The starting design is a 73-residue minibinder that lays two helices across a set of strands in its target, the ribosome hibernation promoting factor from Clostridia. All structures and changes in binding here are computed, with none measured.

Target: MKFNIIGRKMTVNEKKTDYITKKIGKLDKFFKTEPEARIVIGSQKDKEYIEATIYSDGLMVRAEAQQDDIFSAIDKVVDIIERQIRKNKTKLEKRIKREAVSDNALLSGEVFSEEEDEEFKVIKTKRFSVKPMSVQEAILQMNLLGHSFFVFKNQDTDELNVVYKRKDGNFAVIESA

Starting binder: SRIEEFVRAAIILFAYVQNNGIPDPELAARVEDFKEDFVEFVEDAQEGGDPEEIEEELEELEEILAELQAELQ

On the binder's first helix, I11 rests against the target's L160, V162 and S176, F14 against F149, and A15 against V151. Binder R8 hydrogen-bonds to the backbone of S176, while Q18 lies along F150 and V151 and hydrogen-bonds to the V151 backbone.

On the second helix, K35 and V39 meet target F149, V39 also reaches Y164, and F38 and V42 cover I174. Binder E43 forms a hydrogen bond with Y164 and a salt bridge with R166. Every edit is made to the binder and judged against the running best, initially this design.

Suppose someone swapped in A15P and K35R. Would that be an upgrade for binding?

Prediction: No, a large downgrade. The design has no reliable placement on the target, where A15 had met V151 and K35 had met F149. Proline tends to disrupt helices and is a plausible culprit, though the edits are not separated.

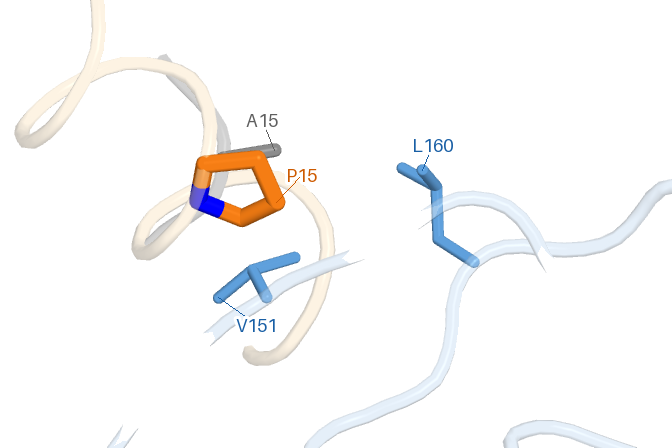
A15P overlaid on the earlier pose near target V151 and L160, with the old side chain gray, the new one orange and target residues blue. Dashes in these pictures mark polar contacts in a single prediction; the text goes by what most predictions agree on, which may be fewer bonds.

How do E4Q and I12R alter the way the binder recognises the target?

Prediction: Recognition improves. Both sit on the first helix at the fringe of the interface: before and after, position 4 only grazes target S176 and position 12 grazes L160. These contacts do not explain the gain. Both edits carry forward into the running best.

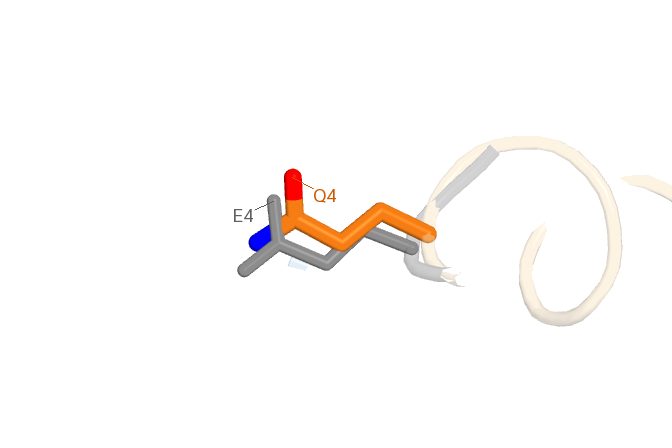
E4Q, with no target residue close enough to draw.

Is pairing K35R with F38N harmful or helpful?

Prediction: Very harmful, apparently. K35 had leaned on target F149 and F38 on I174, but the edited binder finds no convincing pose. Small, polar asparagine is probably a poor cover for hydrophobic I174, although arginine may share the blame.

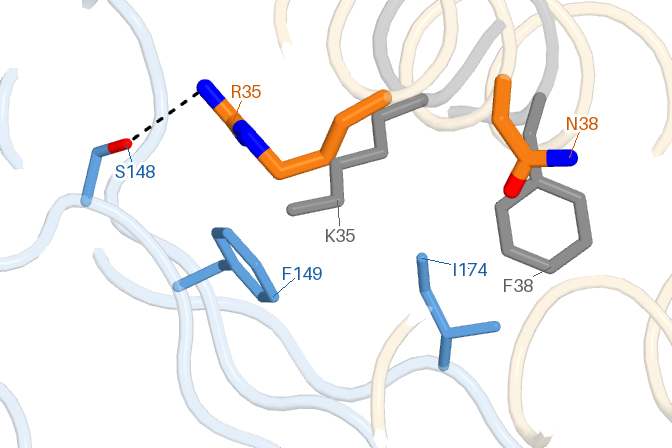
K35R and F38N with target S148, F149 and I174.

Would swapping in A15Q and V39Y be an upgrade for binding?

Prediction: No, a steep downgrade, with no dependable pose. In the running best, A15 brushes target V151 and L160, and V39 sits against F149 and Y164. Both replacements are larger, so either may crowd the interface.

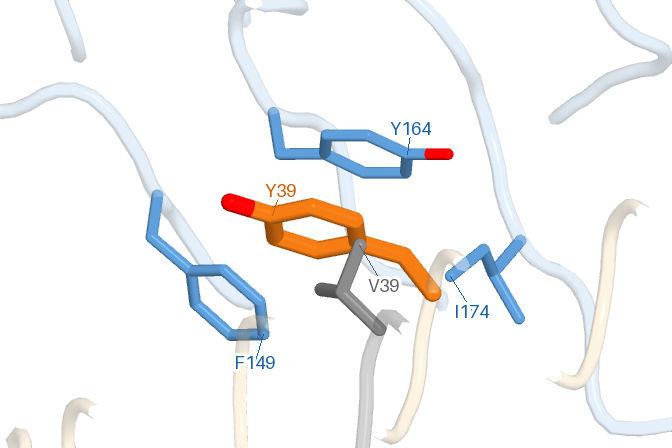
V39Y with target F149, Y164 and I174.

How do N19V and K35R alter recognition of the target?

Prediction: Recognition worsens. N19, on the first helix, lightly touches target loop residues K126 and F128, whereas valine makes no lasting contact. R35 meets F149 as lysine did, so arginine can be accommodated there, but which edit causes the loss is unresolved.

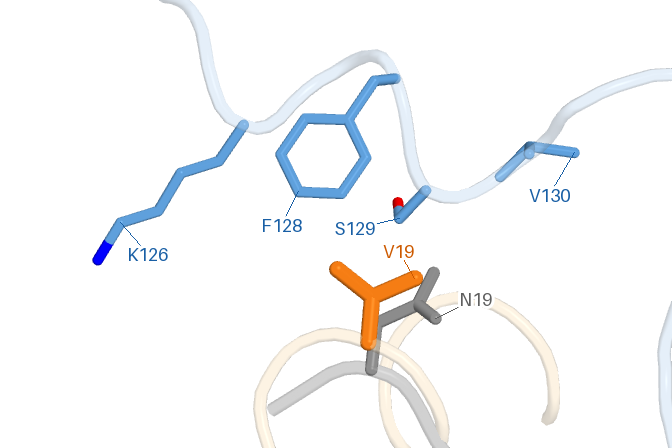
N19V with target K126, F128, S129 and V130.

Is N20Q harmful or helpful?

Prediction: Neither, apparently. Neither amide at this first-helix position holds a consistent contact with the target, so an extra carbon presumably has little to change. The running best keeps N20.

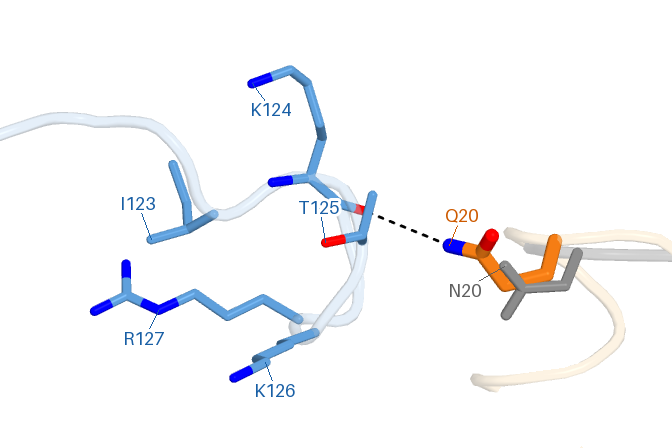
N20Q with target residues I123 to R127.

Suppose someone swapped in V39L. Would binding get an upgrade?

Prediction: No, a downgrade. Leucine meets target F149 and Y164 just as valine does, but the binder shifts, and its A15 settles against V151. The longer side chain may push the helix from its preferred seat, suggesting that size matters here as well as hydrophobicity.

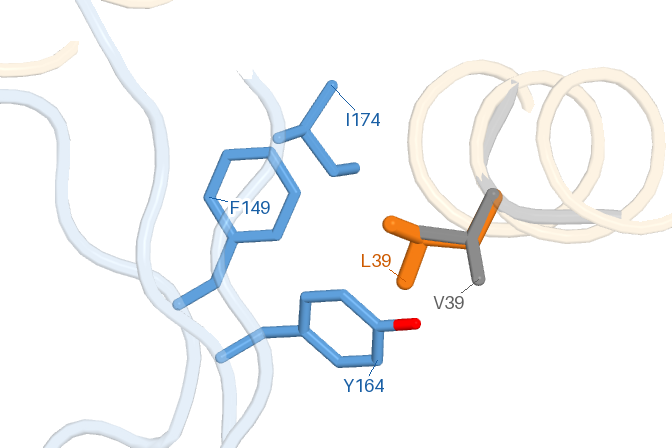
V39L with target F149, Y164 and I174, the old binder overlaid on the new pose.

How does Q18R alter the way the binder recognises the target?

Prediction: Recognition worsens sharply. Arginine keeps glutamine's contacts with target F150 and V151, including the backbone hydrogen bond, and adds F128. Binder F14 also gains V151, and E43 presses closer to Y164. The added contacts do not account for the loss; one possibility is that a charge is costly among these hydrophobic residues.

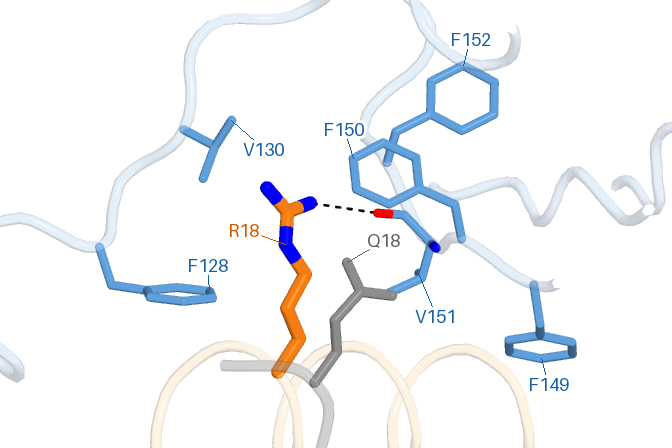
Q18R with target residues including F128, F150 and V151.

Is E43F harmful or helpful?

Prediction: Very harmful, apparently. Phenylalanine lies against target Y164 but can make neither the hydrogen bond to it nor the salt bridge to R166. Binder A15 gains contact with V151, yet hydrophobic contact seems a poor trade for the two polar links.

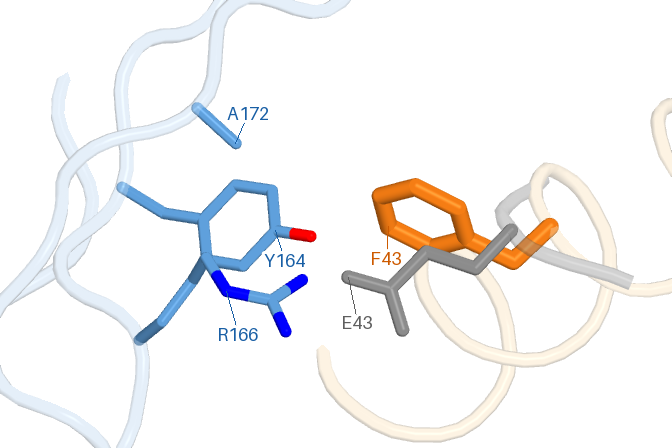
E43F with target Y164, R166 and A172.

Would swapping in R8K and K35M be an upgrade for binding?

Prediction: No, a major downgrade. Position 8 still rests on target S176 and position 35 on F149, so the contacts leave the drop unexplained. One edit removes arginine's broad guanidinium group and the other a positive charge, and either could matter.

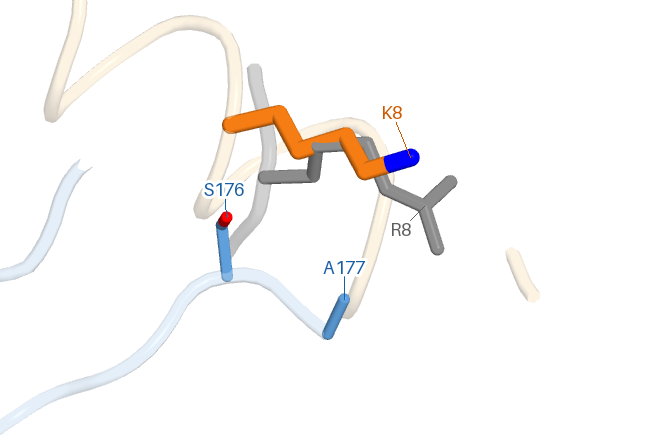
R8K with target S176 and A177.

How do I11M and F38W alter recognition of the target?

Prediction: Recognition worsens. M11 keeps target L160, V162 and S176 and adds N161, I174 and E175. W38 extends from I174 to F149 and V162, and binder R8 regains the S176 backbone hydrogen bond it had in the starting design. Touching more residues need not mean fitting better: these side chains may compete for room around V162 and I174.

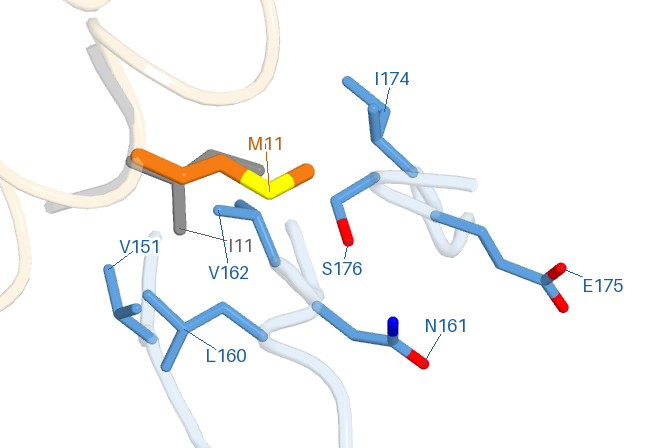
I11M with target residues including L160, V162, I174 and S176.

Is pairing F14L with V39Y harmful or helpful?

Prediction: Strongly harmful, apparently. Position 14 trades target F149 for V162, while position 39 keeps Y164 but trades F149 for I174. Binder I11 gains N161 and A15 gains V151. Since both edited positions leave F149, poorer coverage of that ring is a likely cause.

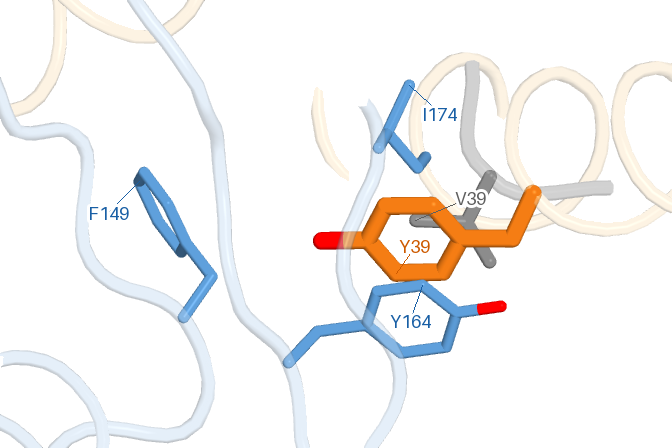
V39Y with target F149, Y164 and I174.

Suppose someone swapped in F14I and F38W. Would that be an upgrade?

Prediction: No, a large downgrade. The two phenylalanines had covered target F149 and I174, and without them no credible pose emerges. Shrinking one side chain while enlarging the other may spoil the shape of the binding face.

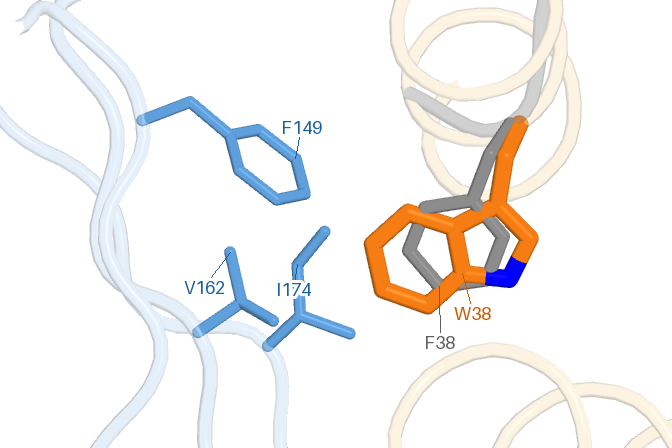
F38W overlaid on the earlier pose near target F149, V162 and I174.

How do Q4T and I11W alter the way the binder recognises the target?

Prediction: Recognition worsens greatly, and the binder's placement becomes uncertain. Q4 only skims target S176, whereas I11 nestles among L160, V162 and S176. Bulky tryptophan is therefore the likelier problem, though it is not tested alone.

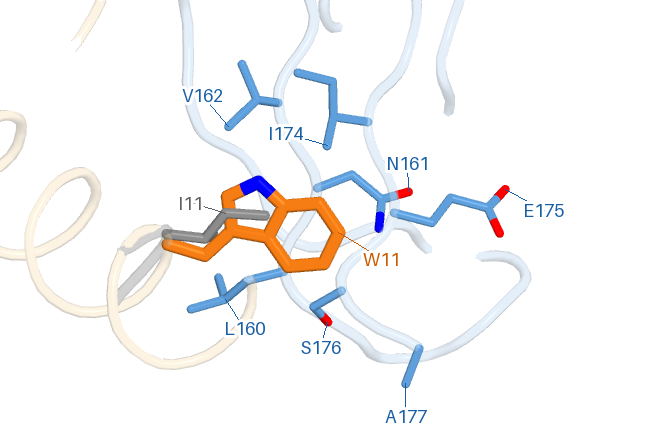
I11W overlaid on the earlier pose near target residues including L160, V162 and S176.

Is V7K harmful or helpful?

Prediction: Helpful, apparently. Valine on the first helix makes only glancing contact with target I174, E175 and S176. Lysine hydrogen-bonds to the E175 backbone, and binder Q4 comes to rest on A177. A long side chain with a hydrogen-bond donor seems to suit this loop. V7K joins the running best.

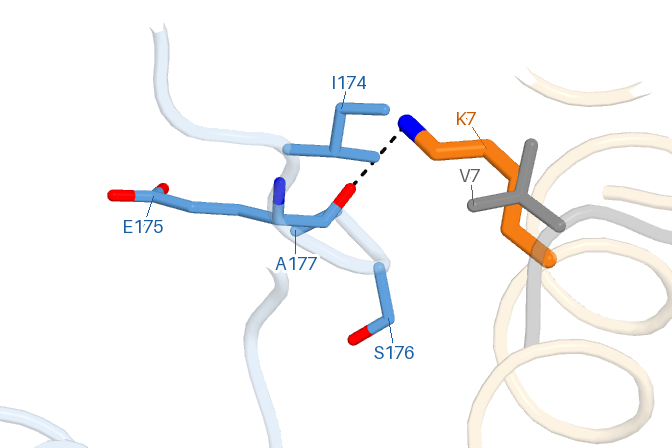
V7K with target I174, E175, S176 and A177.

Would swapping in P25A be an upgrade for binding?

Prediction: No, more of a wash. Neither proline nor alanine at this second-helix position stays in touch with the target, which probably explains the indifference. The running best keeps P25.

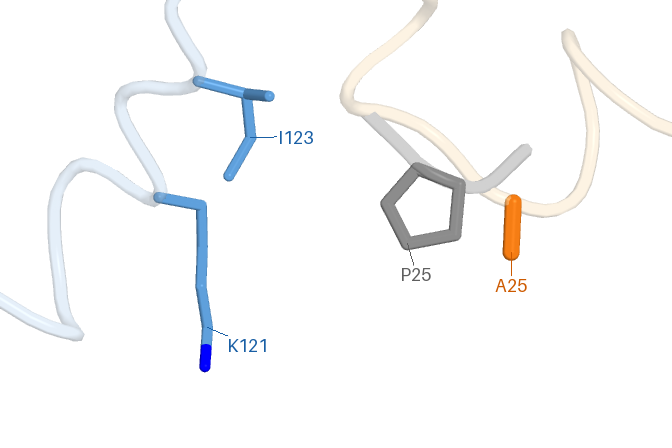
P25A with target K121 and I123.

How do F14I and I22V alter recognition of the target?

Prediction: Recognition worsens markedly. I14 keeps target F149 and adds V151, but the binder changes position. Loop residue 22 has no persistent target contact in either form. Losing the aromatic ring at 14 is thus the likelier cause, although I22V could affect the binder's own fold.

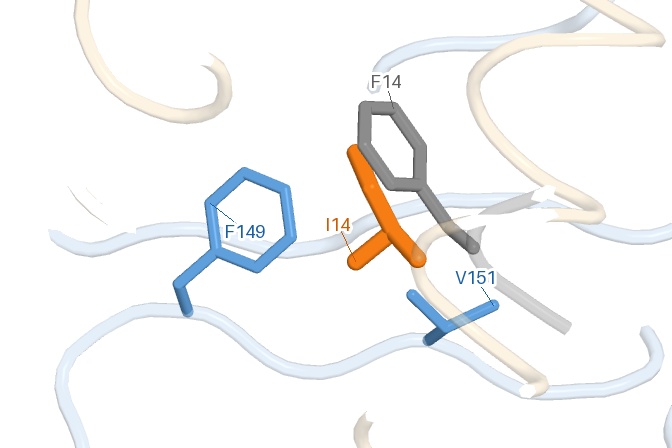
F14I with target F149 and V151.

The best design overall carries E4Q, V7K and I12R. Its predicted binding is far better than that of the starting design, and its interface is modelled with confidence.

Final binder: SRIQEFKRAAIRLFAYVQNNGIPDPELAARVEDFKEDFVEFVEDAQEGGDPEEIEEELEELEEILAELQAELQ

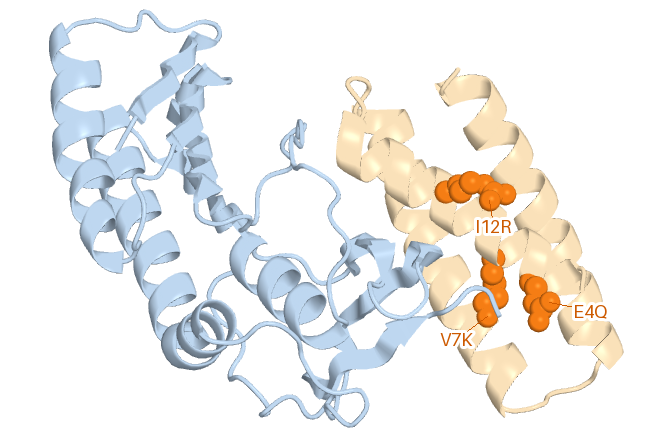
The whole final complex, with the target pale blue, the binder pale orange and side chains that differ from the start as orange spheres.

The predictions favor a closely fitted hydrophobic centre: binder F14 and compact V39 on target F149, I11 on L160 and V162, and F38 and V42 on I174. The long side chain of K35 also lies against F149. Around that centre they favor polar partners: neutral Q18 for the V151 backbone, acidic E43 for Y164 and R166, and K7 for the E175 backbone, with R8 beside S176 and Q4 beside A177. R12 accompanies Q4 in the gain, with its own share unknown.

The predictions disfavor lengthening V39, putting arginine at 18 and trading the charge at 43 for a hydrophobic ring. They also caution against bulkier residues at 11 and 15, proline at 15, and replacing R8, F14, K35 or F38, though that evidence comes only from paired edits. On this target, the computed gains come from the rim of the interface, with the centre left intact.